Fitting a minibinder to a Eubacteriales hydrolase

This site on a Eubacteriales hydrolase posed a problem of mixed chemistry. Its helices presented aromatic and aliphatic side chains beside lysines and glutamates, while its loops added polar groups. A binder had to cover the greasy surface without stranding charges away from water. Every structure and binding outcome here was computed, and none was measured.

Target sequence: MMNTILFDLDGTLLSMDAEEFEKVYFNEIGKSFSDLMDPMELGKHIWASTKTMVSSLDERTNEEVFMQDFNIRVNNRLHEFWHRFDNFYDNEFLRVQSSVKSEEKMIRSVKLLKEKGYNVVVVTNPLFPIKAIHHRIRWAGFKPEDFTYITSFEKNHYCKPQIKLYEEVLKDINKKPGECLMVGNDTVEDLVAKNIGIKTYLIKDNILNKNDKSYVTDYEGNYEEFYKFVEGLPCI

Starting minibinder, 81 residues: MSFYQLFFSFFFYFFYDDLVKKNGGSESVKELIKKLSYDELLSLFEKAFEKSEESDDSDGDDFDDLAELFLEEVEEFLKNN

Predicted starting complex, target first:
């Protein structure tokens, strides 16, 4: 019996202005570290280490993969950057709040799911530190403690669309695929959950379906339709 | 955030000027890109990125290869549309 809802964050629990995020986030990264390294050079290293992280399938967390690779690329100078990254997410990162738009129907849907006894979880692609993810959750009108589990690059070992990410989440929350519904907006990264038997709900308002490829999902709808879907769910 | 959105953002924010310079510093490259919406550019970037991942001959600087593939996608798209 379905009892757990897995939510993607950006484009699902909240609407995101991707152009605004890009403009603000990367400008602040480039400026914040310019005394340590040329922004172009830094950008190349962050890209390469992110690419290594998203491809990794070994036993390391995403954070470990990224930081170990980054340290090599910056000639063992990670110690000069590490505290600066941490400080950045407490300070300059806050400027990206302008990229977040809360969605009333999702706030109401999550509240109703919890009142009906459902377990609610955030399964965002674990590319960012938990601090960054918590900020975005708060800006969306939620509290991090509203969710019993939140993916992050410090905790998780895989990235979307790797099936292993979803397997890891299920193990961590002690659930079987048949107990879960994945709610997302990306026809690849979020719908891949079907491949291990997790039912899917595709949110259409901010859909990511590059090149209009065909896709398969169990349910789909806009934010209003999702709220009505939740209203129709049994109390458990 | 989409994986492709993140890499697209890195690609354009940090490497756009290098991309333009390598293709002759061309105002025509900038004008081609301006004709496309964000969603169109993201889609074309995904195609180029997938092609670059299929080519397993990375020797240290994938950005040049990715930039060439992306510009090929943009030019082909604009010719067909």
């Amino acid at each position: 019996m379905m009892n757990t809802i897995l939510f993607d964050l950006d484009g699902t629990l909240l609407s995101m202005d991707a152009e605004e995020f890009e403009k603000v986030y990367f400008n602040e990264i480039g400026k914040s570290f310019s005394d340590l390294m040329d922004p172009m050079e830094l950008g190349k290293h962050i890209w390469a280490s992110t690419k290594t992280m998203v491809s990794s399938l070994d036993e390391r967390t995403n954070e470990e993969v990224f930081m170990q690779d980054f340290n090599i690329r910056v000639n063992n100078r990670l110690h000069e950057f590490w505290h600066r990254f941490d400080n950045f997410y407490d300070n300059e990162f806050l400027r990206v709040q302008s990229s977040v738009k809360s969605e009333e129907k999702m706030i109401r849907s999550v509240k109703l799911l919890k009142e009906k006894g459902y377990n609610v979880v955030v399964v965002t692609n674990p590319l960012f530190p938990i601090k960054a993810i918590h900020h975005r959750i708060r800006w969306a009108g939620f509290k991090p403690e509203d969710f019993t589990y939140i993916t992050s690059f410090e905790k998780n070992h895989y990235c979307k669309p790797q099936i292993k990410l979803y397997e890891e989440v299920l193990k961590d929350i002690n659930k079987k695929p048949g107990e879960c519904l994945m709610v997302g907006n990306d026809t690849v990264e979020d719908l891949v959950a079907k491949n291990i038997g997790i039912k899917t709900y595709l949110i259409k308002d901010n859909i990511l379906n590059k090149n209009d490829k065909s896709y398969v999902t169990d349910y789909e709808g806009n934010y209003e339709e999702f709220y009505k879907f939740v209203e129709g769910l049994p109390c458990i | 955030m989409s994986f492709y959105q993140l890499f697209f953002s890195f690609f354009f924010y940090f490497f756009y000027d290098d991309l333009v310079k390598k293709n002759g510093g061309s105002e025509s490259v900038k004008e081609l890109i301006k004709k496309l919406s964000y969603d169109e550019l993201l889609s074309l970037f995904e195609k180029a990125f997938e092609k670059s991942e299929e080519s397993d001959d990375s020797d240290g600087d994938d950005f040049d290869d990715l930039a060439e593939l992306f510009l090929e996608e943009v030019e082909e798209f604009l010719k067909n549309n």

Initially, the binder's first helix lay along target Phe26, Gly43 and Trp47, and its third and fourth helices also met Trp47. Each candidate carried binder mutations made on the working design, the best so far, and was compared with it.

Candidate 1, p.Tyr4Lys with p.Phe10Tyr, left predicted binding about the same. Binder Lys4 lost the tyrosine's contact with target Lys210, while binder Tyr10 still rested against target Phe26, Ile46 and Trp47. That hydrophobic patch apparently tolerated a hydroxyl. Neither mutation was kept.

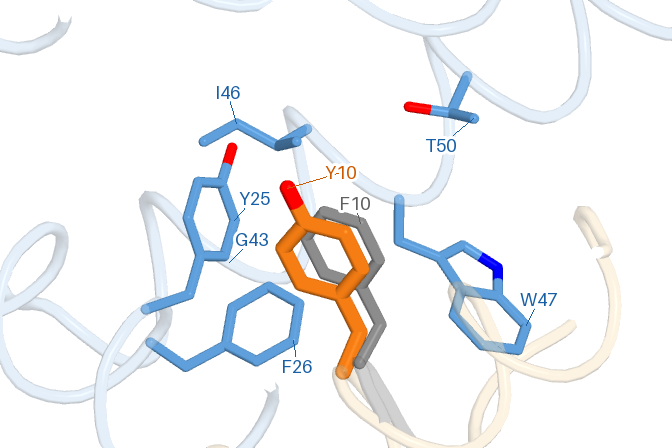
The p.Phe10Tyr site near target Phe26, Ile46 and Trp47, with the old side chain gray, the new one orange and target residues blue. The close-ups each come from a single predicted structure, whose polar contacts are dashed; the text counts only contacts that most of the models share.

Candidate 2 combined p.Tyr38Leu, p.Phe49Met and p.Asp61Pro and was expected to be a much weaker binder. It could not be placed reliably and was dropped. Binder Tyr38 had touched target Glu19 and hydrogen-bonded to Glu22, a bond leucine cannot make. Replacing the ring against target Trp47 or stiffening a binder loop with proline could also have mattered.

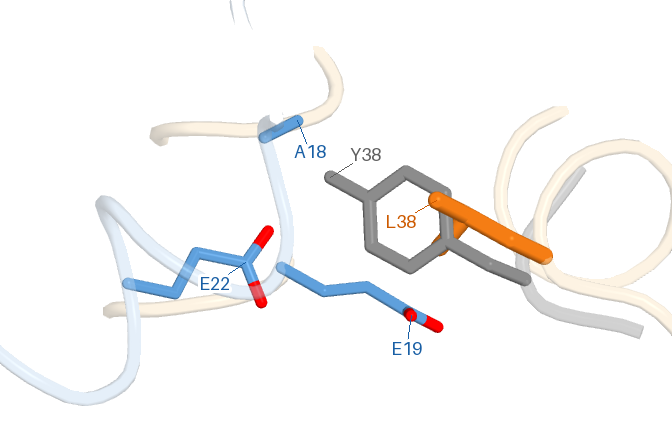
The p.Tyr38Leu variant overlaid on the earlier pose, near target Ala18, Glu19 and Glu22.

With p.Leu42Phe, p.Glu46Arg and p.Phe49Met, candidate 3 showed little change in predicted binding and was set aside. Binder positions 42 and 46 both left target Lys210: Phe42 only grazed target Asn209, whereas Arg46 hydrogen-bonded to it and met target Val188. Binder Met49 still covered target Trp47, so this substitution alone seemed unlikely to explain candidate 2.

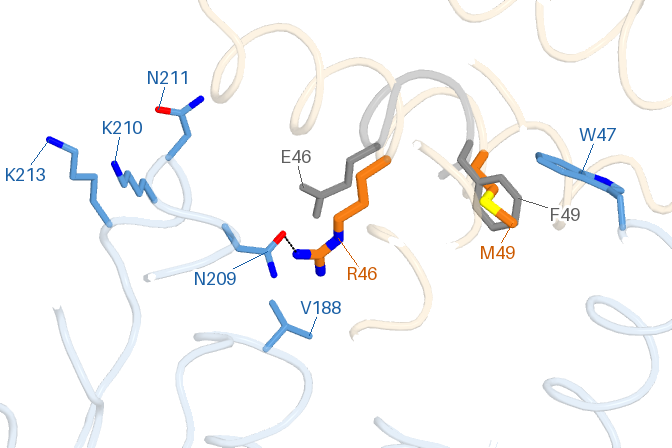
The p.Glu46Arg and p.Phe49Met sites with target Trp47, Val188, Asn209 and Lys210.

Candidate 4 carried p.Phe10Ile, p.Tyr13Lys and p.Phe15Ile, which together were predicted to impair binding severely. No dependable complex emerged, and it was discarded. The original rings had covered target Phe26, Met40 and Trp47, and binder Tyr13 had hydrogen-bonded to target Asn27. Their individual roles could not be separated.

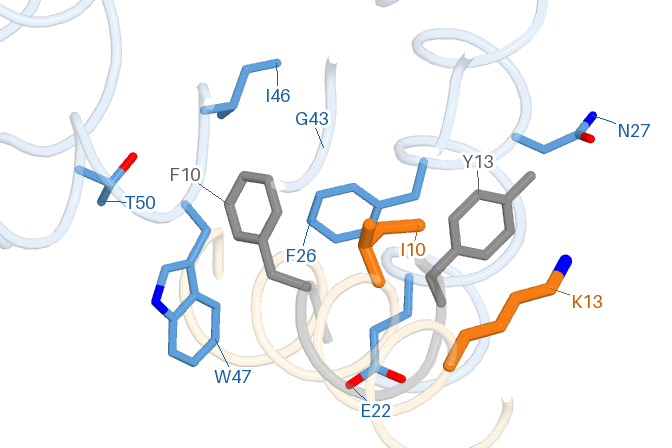
The p.Phe10Ile and p.Tyr13Lys sites overlaid on the earlier pose, near target Phe26, Asn27 and Trp47.

For candidate 5, p.Gln5His, p.Phe11Met and p.Phe49Leu, predicted binding was far weaker. Its placement was uncertain, and it was rejected. Binder Gln5 had only brushed the target, but Phe11 and Phe49 had both leaned on target Trp47. Removing both rings may have left that broad indole poorly supported.

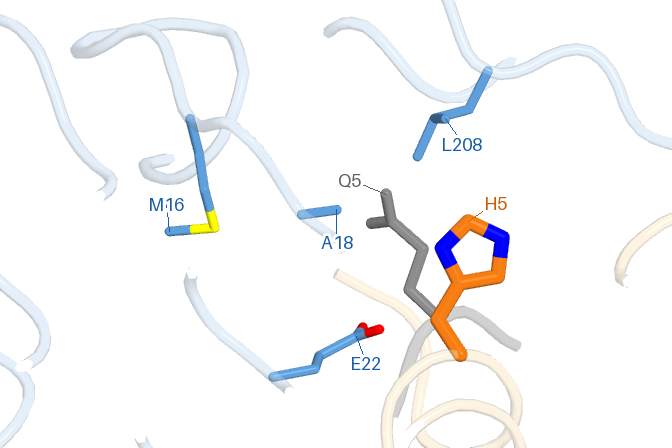
The p.Gln5His site with target Met16, Ala18, Glu22 and Leu208.

Candidate 6 paired p.Phe10Ile with p.Tyr13Gln and was predicted to bind about as tightly as the working design. Binder Ile10 retained target Phe26 and Trp47 but lost Ile46. Binder Gln13 stayed against target Phe26 and Asn27 without the tyrosine's hydrogen bonds. Neither ring appeared essential, though the pair was not adopted.

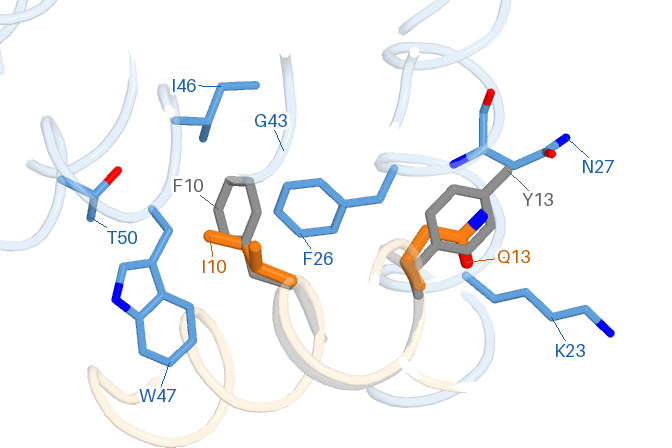
The p.Phe10Ile and p.Tyr13Gln sites with target Phe26, Asn27, Ile46 and Trp47.

Candidate 7, with p.Glu53Ser, p.Asp62Met and p.Phe63Leu, was computed to be roughly neutral. Binder Ser53 gave up a salt bridge to target Lys51, which binder Met62 now contacted. Binder Leu63 kept target Lys44 but lost Trp47. The methionine may have offset these losses, and the working design stood.

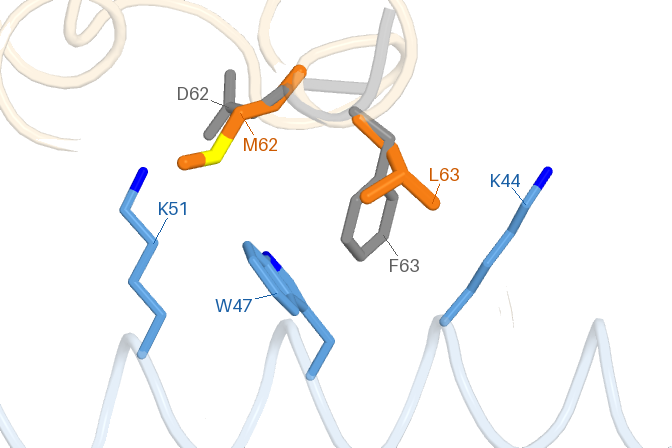
The p.Phe63Leu and p.Asp62Met sites with target Lys44, Trp47 and Lys51.

In candidate 8, p.Leu6Trp and p.Phe14Ser were computed to be strongly unfavorable. The model found no convincing arrangement, and both were dropped. The old binder residues had each touched target Phe26, with Phe14 also covering target Pro39 and Gly43. Tryptophan may have been too bulky, or serine too small and polar for that nonpolar surface.

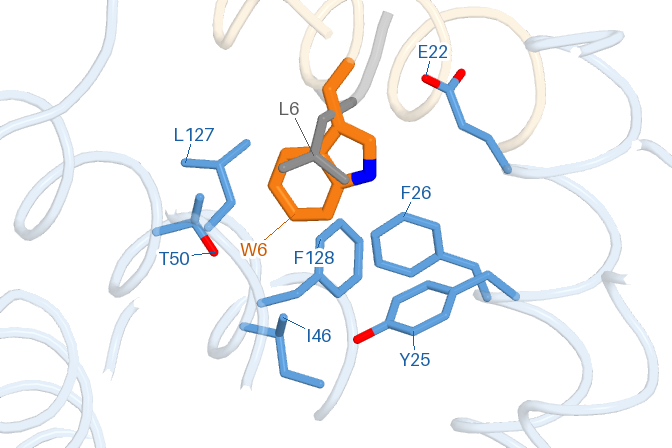
The p.Leu6Trp site with target Tyr25, Phe26, Thr50, Leu127 and Phe128.

Candidate 9 joined p.Phe49Leu with p.Phe63Leu and was expected to be a weaker binder. It lacked a trustworthy pose and was not kept. Both binder rings had bordered target Trp47. Since candidates 3 and 7 had each tolerated replacing one, the loss may have been cumulative.

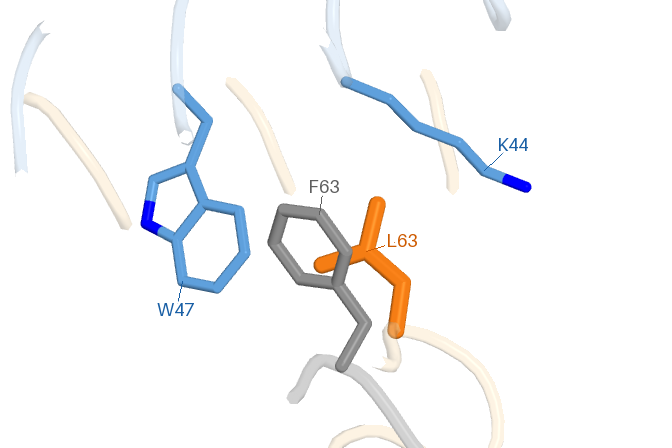
The p.Phe63Leu site with target Lys44 and Trp47.

Candidate 10 introduced p.Met1Leu, p.Asp18Glu and p.Glu46Ser with no clear shift in predicted binding. Binder Leu1 preserved the backbone hydrogen bond to target Asp10, which needed no particular side chain, and added contact with target Phe128. Binder Glu18 drew back from target Met40, while binder Ser46 stayed beside target Lys210. None was carried forward.

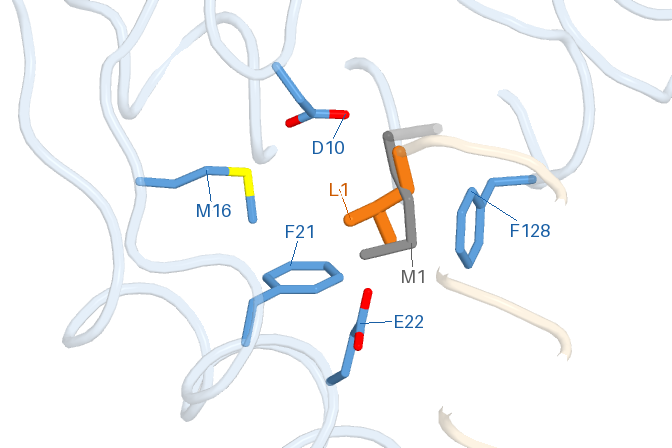
The p.Met1Leu site with target Asp10, Met16, Phe21 and Phe128.

Candidate 11, bearing p.Tyr4Asn, p.Tyr38Ile and p.Glu50Lys, was predicted to bind far more weakly. Its position was unresolved, and it was discarded. Binder Glu50 had made no lasting contact, and the Tyr4 ring had seemed dispensable in candidate 1. Suspicion again fell on losing binder Tyr38's hydrogen bond to target Glu22, although that change was never isolated.

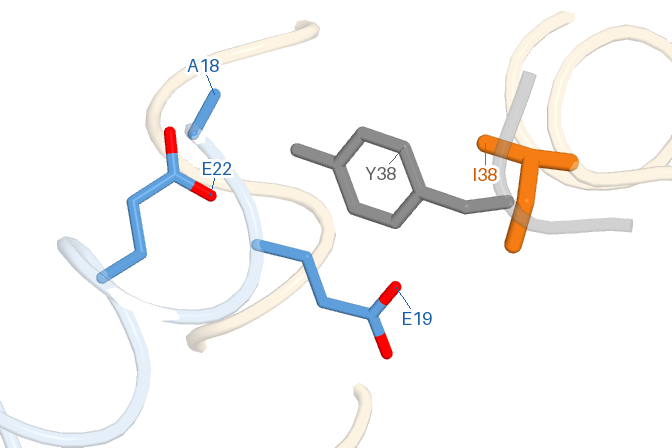
The p.Tyr38Ile site with target Ala18, Glu19 and Glu22.

Candidate 12 made p.Tyr13Phe and p.Glu46Leu, and predicted binding was essentially unchanged. Binder Phe13 lay against target Phe26 and Asn27 without hydrogen bonds, again suggesting that those bonds added little. Binder Leu46 maintained contact with target Lys210. The working design stayed as it was.

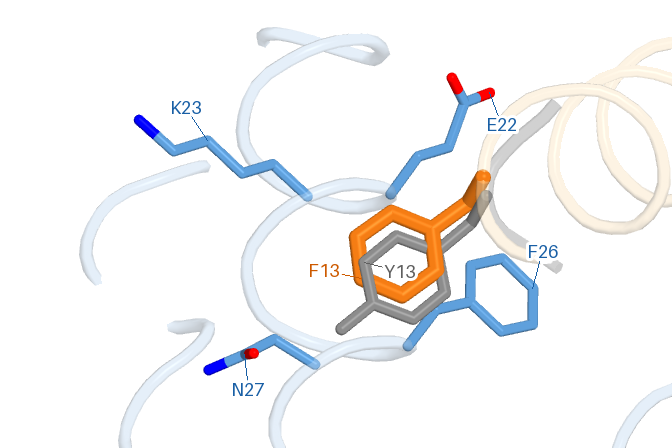
The p.Tyr13Phe site with target Glu22, Lys23, Phe26 and Asn27.

The mutations in candidate 13, p.Phe45Leu, p.Glu46Lys and p.Phe63Leu, were predicted to impair binding. They gave no reliable model and were rejected. Binder Phe45 and Phe63 had flanked target Trp47, so the result resembled candidate 9. Charge reversal beside target Lys210 was a less likely cause, given that arginine had been tolerated there.

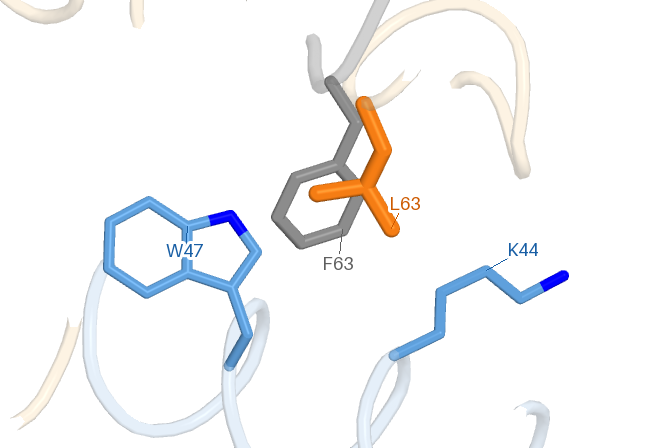
The p.Phe63Leu site beside target Lys44 and Trp47.

Candidate 14 combined p.Leu6Phe, p.Phe10Ile and p.Phe15Ile and was predicted to bind more tightly. Binder Phe6 reached beyond target Phe26 to Thr50 and Leu127, plausibly filling space that leucine had left. Binder Ile10 added target Gly43 to the old ring's contacts, while binder Ile15 retained only target Lys44. Both isoleucines had appeared in candidate 4, making p.Tyr13Lys the likelier problem there, unless Phe6 was compensating here. This became the working design.

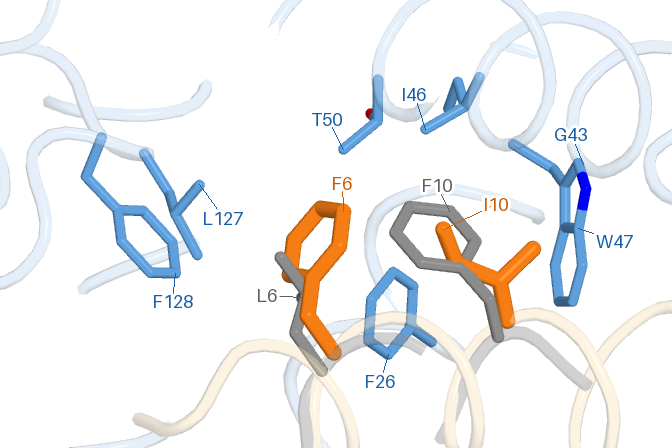
The p.Phe10Ile and p.Leu6Phe sites with target Phe26, Gly43, Trp47, Thr50 and Leu127.

For candidate 15, p.Phe14Leu with p.Asp39Lys, predicted binding was stronger. Binder position 14 moved from target Phe26, Ile29 and Gly30 toward Met40 and Lys44, still covering Gly43. Unlike serine, leucine kept a hydrophobic group over this shallow surface. Binder position 39 had no persistent contact before or after, but binder Glu50 gained a salt bridge to target Lys210 and binder Phe6 reached target Phe128. Both mutations were kept, with the credit unresolved.

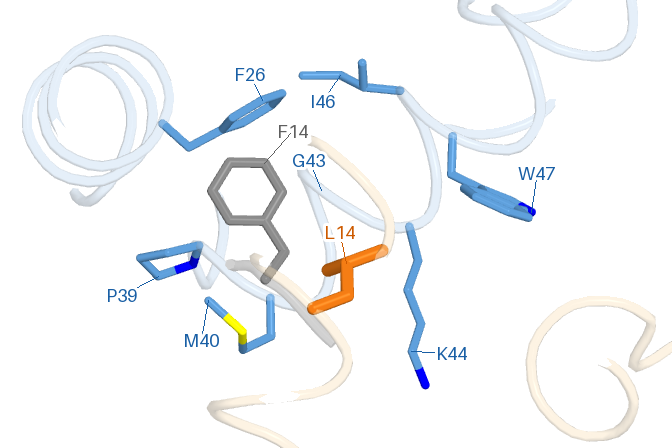
The p.Phe14Leu site with target Phe26, Met40, Gly43 and Lys44.

Candidate 16 carried p.Phe3Tyr, p.Ser9Gly and p.Tyr13Asn and was expected to be a stronger binder. Binder Tyr3 exchanged target Val54 for Pro161 and kept its backbone hydrogen bond to target Glu189. Binder Gly9 largely withdrew from target Glu22 and Phe26, and binder position 13 shifted from target Phe26 and Met40 to Lys23. These contacts did not readily explain the gain. All three mutations entered the working design.

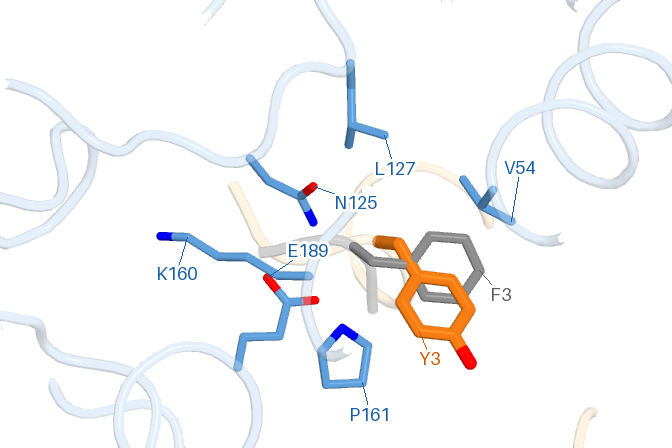
The p.Phe3Tyr site with target Val54, Pro161 and Glu189.

Candidate 17, p.Tyr4Arg with p.Asp61Glu, made little difference to predicted binding. Binder Arg4 kept contact with target Lys210 and formed a salt bridge to Asp186. Binder position 61, previously unengaged, paired with target Arg73. These ion pairs may only have repaid the cost of shedding water, and the candidate was not adopted.

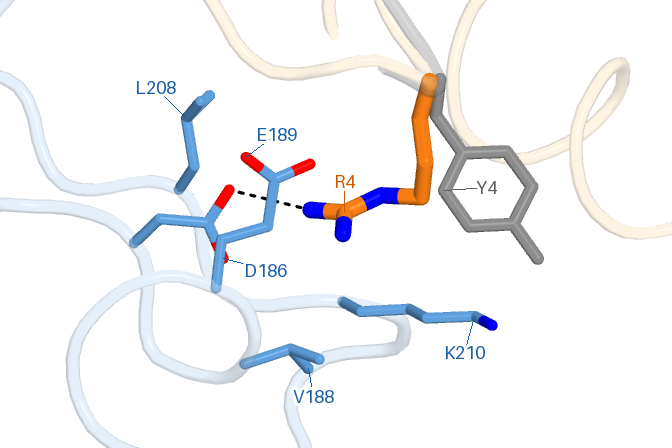
The p.Tyr4Arg site with target Asp186, Glu189 and Lys210.

In candidate 18, p.Tyr4Arg and p.Phe7Arg were predicted to improve binding. Binder Arg4 met target Lys210 as tyrosine had, without the Asp186 bridge. Binder Arg7 kept target Trp47 but released Thr50, Lys51 and Val54, while binder Tyr3 gained target Thr50 and binder Phe6 gained target Tyr25. Arginine can lie favorably against an indole, and candidate 17 pointed toward position 7 as the source of the gain, without proving it. Both mutations were kept.

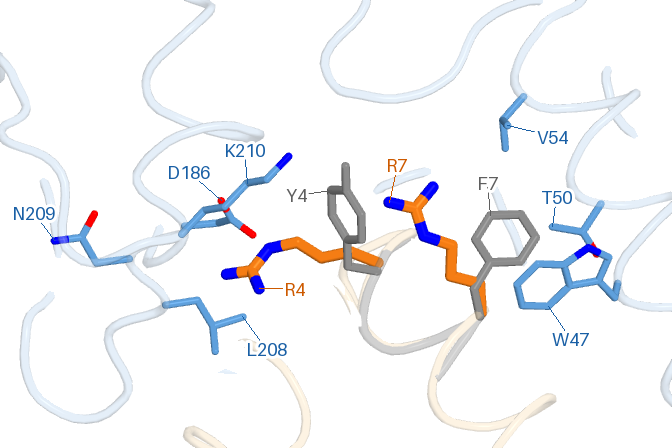
The p.Phe7Arg and p.Tyr4Arg sites with target Trp47, Thr50, Val54 and Lys210.

Candidate 18 was the best design overall, accumulating the mutations of candidates 14, 15, 16 and 18. Its interface was confidently modelled, and it was predicted to bind far more tightly than the start.

Final sequence: MSYRQFRFGIFFNLIYDDLVKKNGGSESVKELIKKLSYKELLSLFEKAFEKSEESDDSDGDDFDDLAELFLEEVEEFLKNN

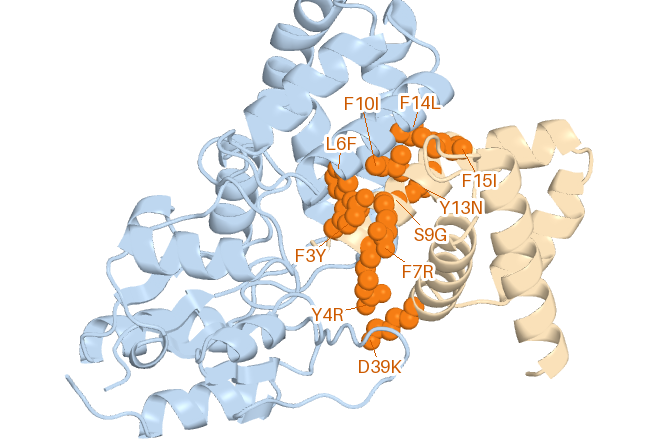
The final complex, with the target pale blue, the binder pale orange and side chains that differ from the start as orange spheres.

The predictions favored a fitted hydrophobic face on the binder's first helix, with mutations judged in groups. Binder Phe6 occupied the space among target Tyr25, Phe26, Thr50, Leu127 and Phe128, while the aliphatic Ile10, Leu14 and Ile15 covered the surface around target Gly43. Target Trp47 was best served by binder Arg7 and the rings of Phe45, Phe49 and Phe63. Around the edge, the favored design kept binder Tyr38 bonded to target Glu22, a small polar residue at position 13, and glutamates at 50 and 53 facing target Lys210 and Lys51. Binder residues 1 and 3 supplied backbone hydrogen bonds to target Asp10 and Glu189.

The predictions argued against replacing more than one ring around target Trp47 with aliphatic side chains, or making binder position 38 aliphatic. They also disfavored tryptophan at 6 paired with serine at 14 and, more tentatively, lysine at 13. Extra salt bridges at the rim were not enough to strengthen predicted binding.